The target was an antibiotic biosynthesis monooxygenase from Polymorphobacter, or possibly one domain of it: MIIIIARAEVDPEALEIVEAAMAKMMRATWEEPGCISYSMAVEDRERGIISVVERWEDEAAIKRHFAMPHMAIFNAAVAGHGRSMDAKMYDAANERALPA

The starting design was a 70-residue minibinder: ELEELEEEMERMMREALDEAGEEDELKVFMYFYLFAFIAGAGKGKEFAARLAYKFQQVFAEHLEEREERR

Computed backbone of the complex, before any changes:
């Protein structure tokens, strides 16, 4: 399993546009083979901070995700509104619930 | 002029993907995507969107070509 943890800064005045694009992107991504979970949310509206957490079965699923038409639509919608991005990929195994 | 820049960026991305091997393809994609995400503001948002779309197409074509070679 691959976990992606990302944080992006966008222009705060563009948040309505960015949020609309995020919602469409998440709904389409949830239907992809190999997507375990996919979440993008506004963490700090005044600063334009977006928090992203993704879980994928493997890297091949991530590559297919980046080639999907809804990814192109999302990328075009948010292009030019970005200020920064940090994204990390992690290999993860042996998932278990927090103790009750 | 912006059309010439777009064509140059496309060529650069295709060359980088050809050289990268499978383990570095995501790194190449993320590099070009980040350029469209951030740098496009200086060239206009419409141009940034065109770059983002182009880079996506280049990546998708690259993956399809690799599958056809198998």
């Amino acid at each position: 399993m691959i976990i992606i943890i990302a944080r992006a800064e966008v222009d705060p005045e563009a948040l309505e546009i960015v949020e609309a694009a995020m919602a469409k992107m998440m709904r389409a991504t949830w239907e992809e083979p190999g997507c375990i979970s996919y979440s993008m949310a506004v963490e700090d509206r005044e600063r334009g901070i977006i928090s992203v957490v993704e879980r994928w079965e493997d890297e091949a699923a991530i590559k297919r995700h980046f080639a999907m038409p809804h990814m192109a639509i999302f990328n075009a919608a948010v292009a030019g509104h970005g200020r920064s991005m940090d994204a990390k990929m992690y290999d993860a195994a042996n998932e278990r619930a927090l103790p009750a | 002029e912006l059309e010439e820049l777009e064509e140059e960026m496309e060529r650069m991305m295709r060359e980088a993907l050809d050289e990268a091997g499978e383990e570095d393809e995501l790194k190449v994609f993320m590099y070009f995507y980040l350029f469209a995400f951030i740098a496009g503001a200086g060239k206009g948002k419409e141009f940034a969107a065109r770059l983002a779309y182009k880079f996506q197409q280049v990546f998708a074509e690259h993956l399809e070509e690799r599958e056809e070679r198998r």

The site comprised a helical stretch of the target from E59 to V78, a loop from A79 to G82, and neighboring strand residues including V10 and R83 to M85. The binder faced it with its second and third helices. From the second, L26, F29 and M30 gathered around target F66, while F37 and I38 reached the loop and strands. The third ran along the target from H81 to K63.

All structures and binding effects described here were computed, not measured. Each mutant carried one replacement in the binder and was compared with the reference, the best design up to that point.

The replacement of F by M at position 37 was predicted to be deleterious. F37 had lain against target A8, V10, V78, G82 and M85, with backbone hydrogen bonds to G80 and G82. The mutant could not be placed on the target with confidence, suggesting that a flexible hydrophobic chain was a poor substitute for the rigid ring.

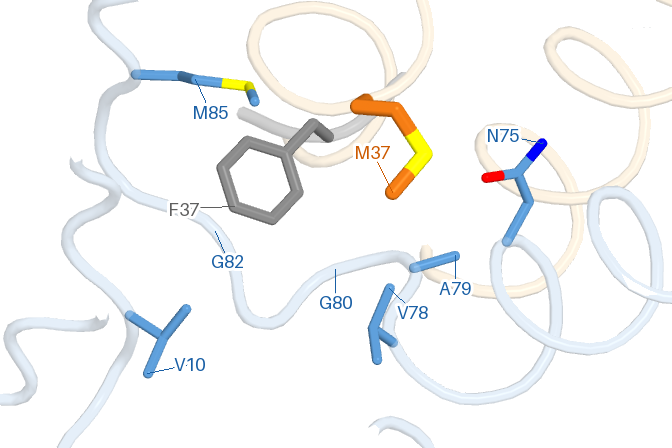
F to M at position 37 near target V10, V78, G82 and M85, with the old side chain gray, the new one orange and target residues blue. Dashes in these pictures mark polar contacts in a single prediction; the text counts only contacts that most of the models share.

With K to R at position 45, the mutant ranked higher and became the reference. Both side chains rested against target H81 from the third helix. The flat guanidinium group of arginine may suit a histidine ring better, although the unchanged contact did not establish a cause.

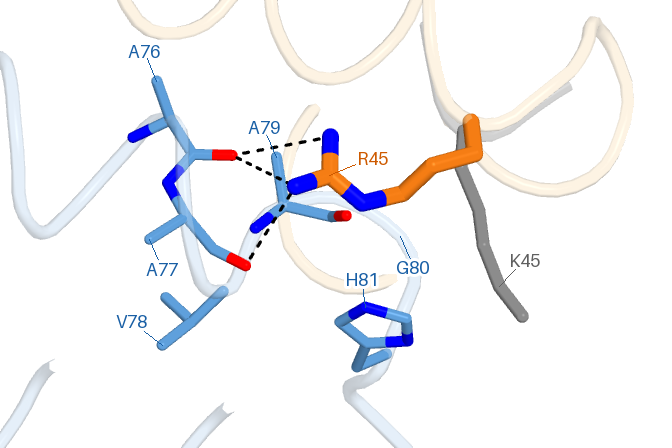
K to R at position 45, beside target G80 and H81.

Changing F to Q at position 59 ranked far lower. The ring had covered target K63 and F66, whereas glutamine only grazed F66 and A67. Binder Q56 also lost hydrogen bonds to the target backbone, and binder A60 left target A67. A polar amide probably could not supply the nonpolar surface that seated this end of the third helix.

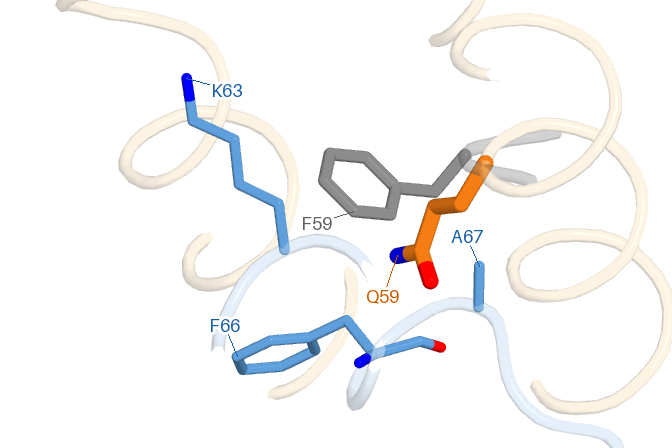
F to Q at position 59, with target K63, F66 and A67.

A to V at position 48 was predicted to be strongly deleterious. The alanine had met target A79, and with valine no reliable arrangement of the complex emerged. The third helix presumably passed too close to the target loop to admit a branched side chain.

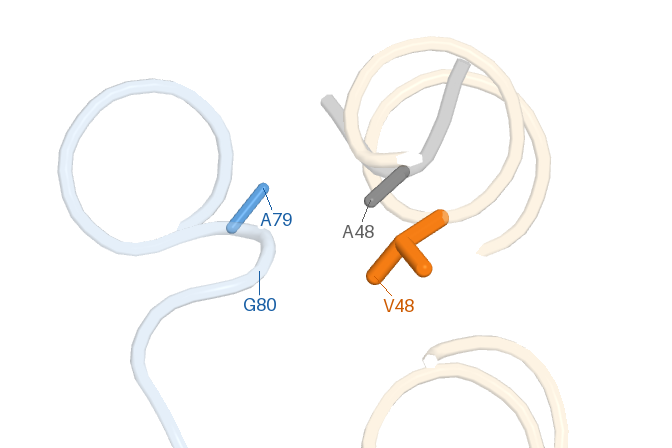
A to V at position 48, facing target A79 and G80.

The mutant with Q to S at position 56 ranked higher and was adopted as the reference. In the preceding model, glutamine had hydrogen-bonded to the backbone of target F66, A67 and M68 and touched A67 and A72. Serine kept the A72 contact and bonded to target N75 instead. A short polar group may have fitted more easily between the helices, despite the loss of those backbone bonds.

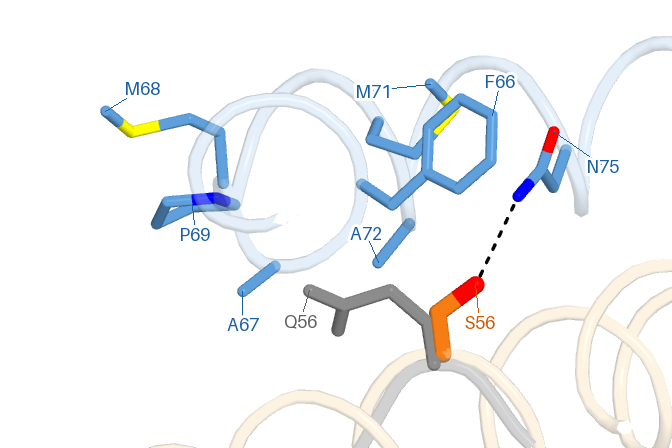
Q to S at position 56, among target F66, A67, M68, A72 and N75.

E to Q at position 25 was predicted to be neutral, so glutamate stayed. Its salt bridge from the second helix to target K63 became a hydrogen bond to the same lysine. A polar partner apparently sufficed, with little added by the charge.

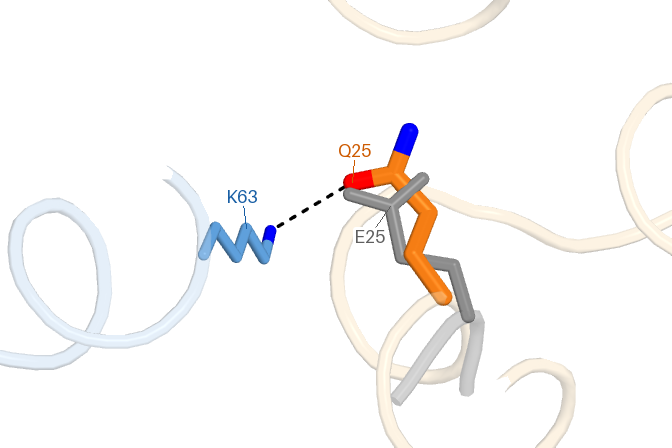
E to Q at position 25, opposite target K63.

Replacing A by V at position 60 left the ranking essentially unchanged, and the reference stood. Either residue touched target A67. This part of the third helix seemed to have room for extra bulk but little use for it.

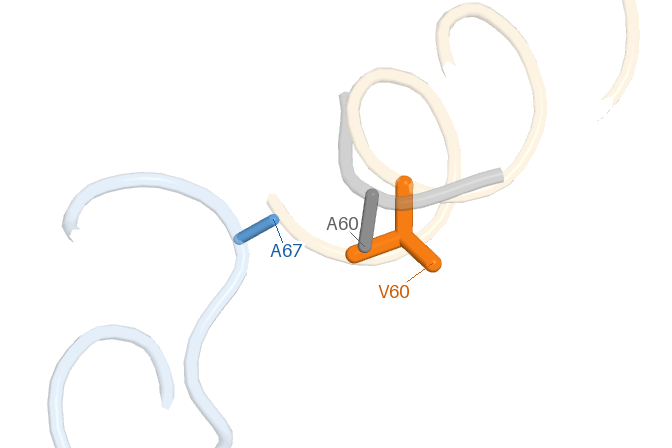
A to V at position 60, next to target A67.

The mutant carrying F to H at position 37 ranked far lower. Histidine touched target V78 and A79 but gave up V10, G82 and M85, along with the backbone hydrogen bonds to G80 and G82. Neighboring binder residues A36 and I38 lost contacts too. Taken with the methionine result, this suggested a need for a side chain that was both aromatic and nonpolar.

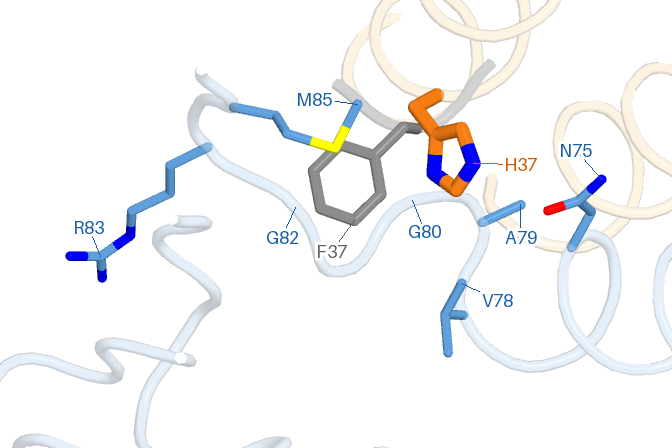
F to H at position 37, with target V78, A79, G80, G82 and M85.

F to Y at position 29 was predicted to be beneficial and was carried forward. Tyrosine preserved the ring contact from the second helix to target F66 and added a hydrogen bond to target N75. The likely advantage was a hydroxyl that found a partner at no cost to the packing against F66.

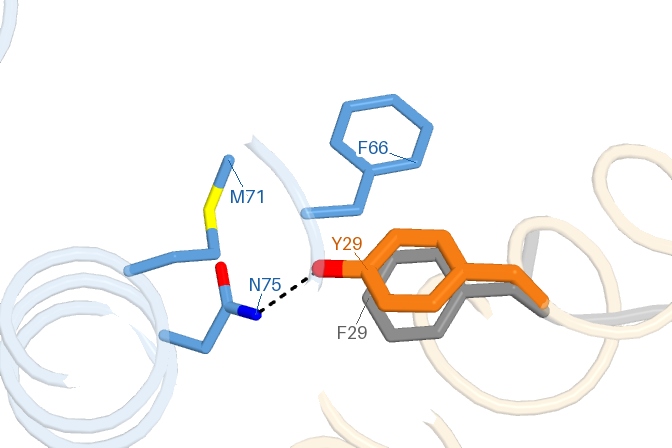
F to Y at position 29, near target F66, M71 and N75.

Exchanging I for W at position 38 gave a much lower ranking. Isoleucine had rested on the target strand at R83, but tryptophan made only glancing contact with G82. Its bulky indole may have been unable to settle against the strand.

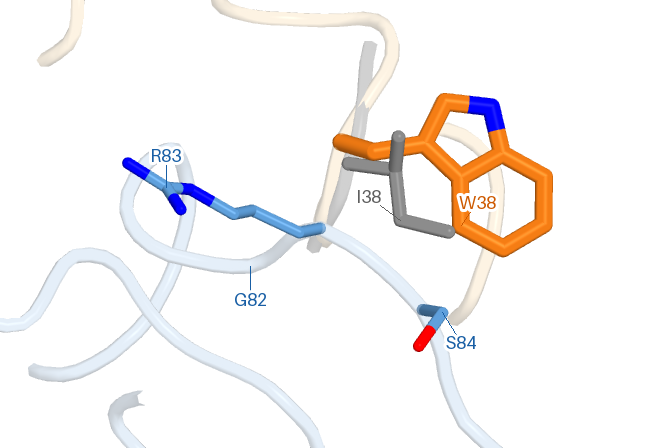
I to W at position 38, alongside target G82, R83 and S84.

For R to H at position 45, the predicted effect was neutral, and arginine was retained. Arginine had both touched and hydrogen-bonded to target H81. Histidine kept contact with H81, reached target A77 and bonded to the backbone of A79. The two were perhaps equivalent because each offered a flat, hydrogen-bonding group, which lysine lacked.

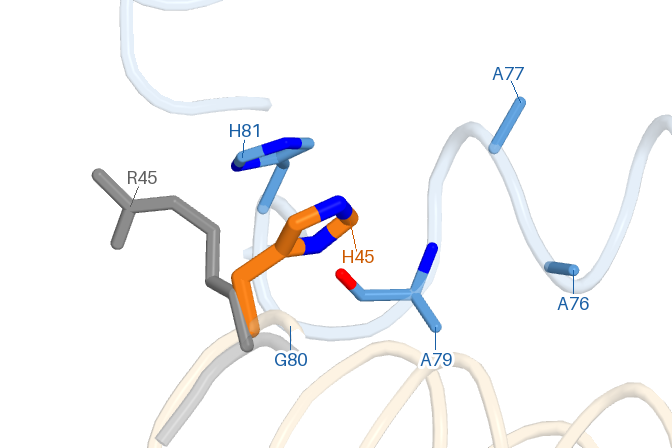
R to H at position 45, with target A77, A79 and H81.

M to R at position 30 ranked lower. Methionine had been part of the nonpolar cluster around target F66. Arginine turned instead to target A87, touching it and bonding to its backbone, which apparently did not make up for leaving F66.

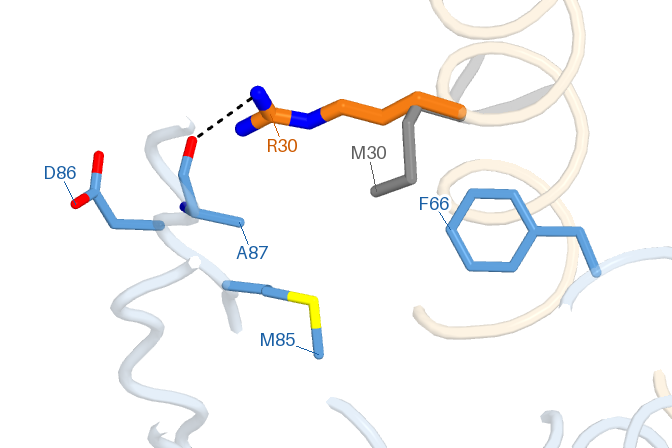
M to R at position 30, near target F66 and A87.

The replacement of I by F at position 38 was predicted to be beneficial, and this mutant became the reference. Where isoleucine had touched only target R83, phenylalanine spread across G82, R83 and S84. Given the tryptophan result, shape seemed to matter more than sheer size, with a phenyl ring able to lie along the strand where an indole could not.

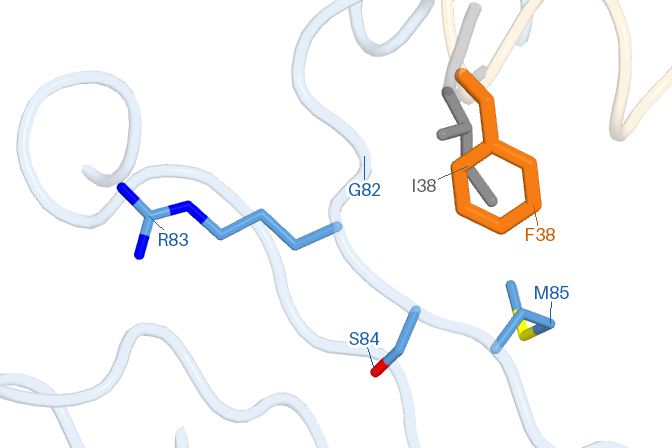
I to F at position 38, along target G82, R83 and S84.

With F to R at position 59, the mutant ranked far lower. Phenylalanine had covered target K63, F66 and A67, whereas the arginine mutant yielded no dependable model of the complex. Loss of the nonpolar ring was the probable cause, perhaps compounded by a positive charge near target K63 and R64.

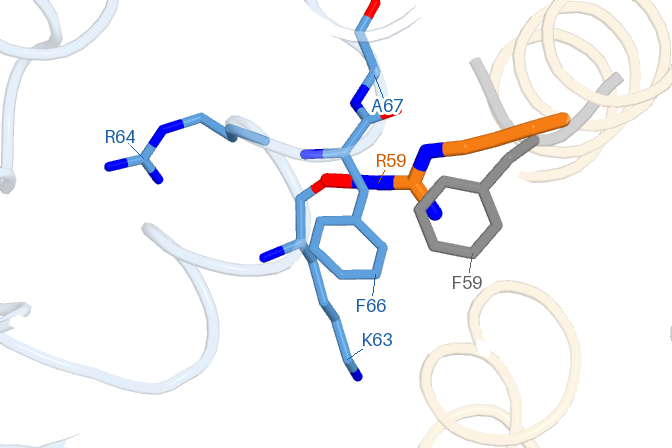
F to R at position 59, with target K63, R64, F66 and A67.

A to G at position 39 was predicted to be neutral and was not kept. Either residue, in the loop after the second helix, merely brushed target G80, so the methyl group probably contributed little.

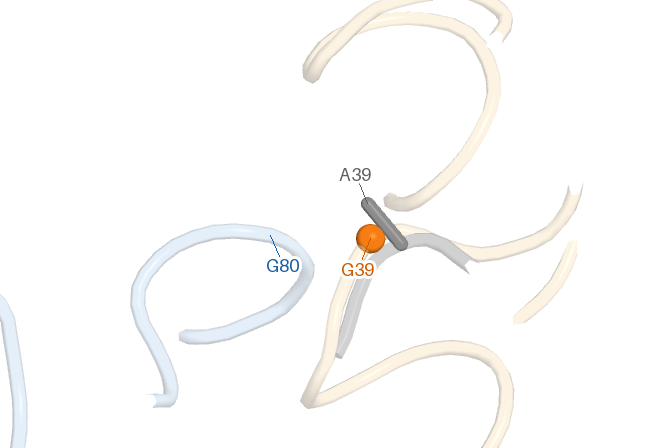
A to G at position 39, close to target G80.

F to S at position 59 was predicted to be strongly deleterious. Serine lost target K63 and scarcely reached F66 and A67. Other contacts shifted, and binder Y29 lost its hydrogen bond to target N75. Polar residues of small, medium and large size had all fared badly here, pointing to a need for the hydrophobic bulk of phenylalanine.

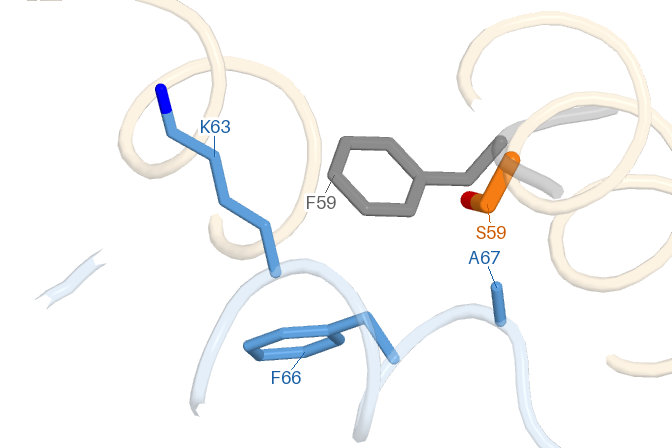
F to S at position 59, facing target K63, F66 and A67.

The best design combined F to Y at position 29, I to F at position 38, K to R at position 45 and Q to S at position 56. It ranked far higher than the starting design, and its interface was predicted with confidence.

Its sequence was: ELEELEEEMERMMREALDEAGEEDELKVYMYFYLFAFFAGAGKGREFAARLAYKFSQVFAEHLEEREERR

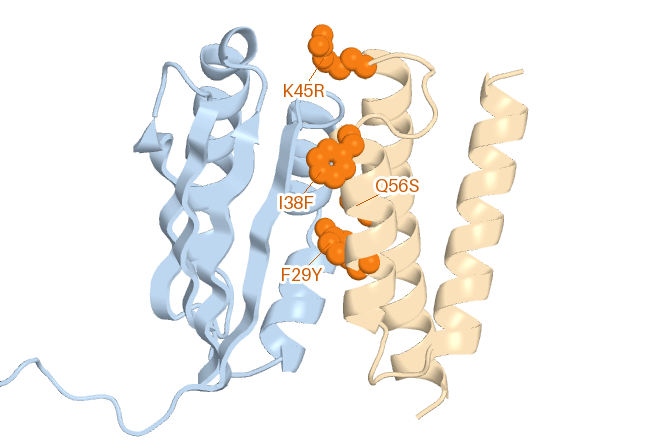
The whole final complex, with the target pale blue, the binder pale orange and the side chains that differ from the start as orange spheres.

For this target, the predictions favored a binder anchored by two phenylalanines: F37 against target V10, V78, G82 and M85, with its backbone bonded to the target loop, and F59 against target K63, F66 and A67. They also favored nonpolar M30 on target F66 and a phenyl ring at position 38 along the target strand. Around this core, the preferred polar groups were tyrosine at position 29 and serine at position 56, both bonded to target N75, and arginine or histidine at position 45 beside target H81. Position 48 was best left as a small alanine opposite target A79, while positions 25, 39 and 60 tolerated the modest changes tried.

The replacements to avoid, by the same predictions, were methionine or histidine at position 37, polar or charged residues at position 59, arginine at position 30, and the added bulk of tryptophan at position 38 or valine at position 48.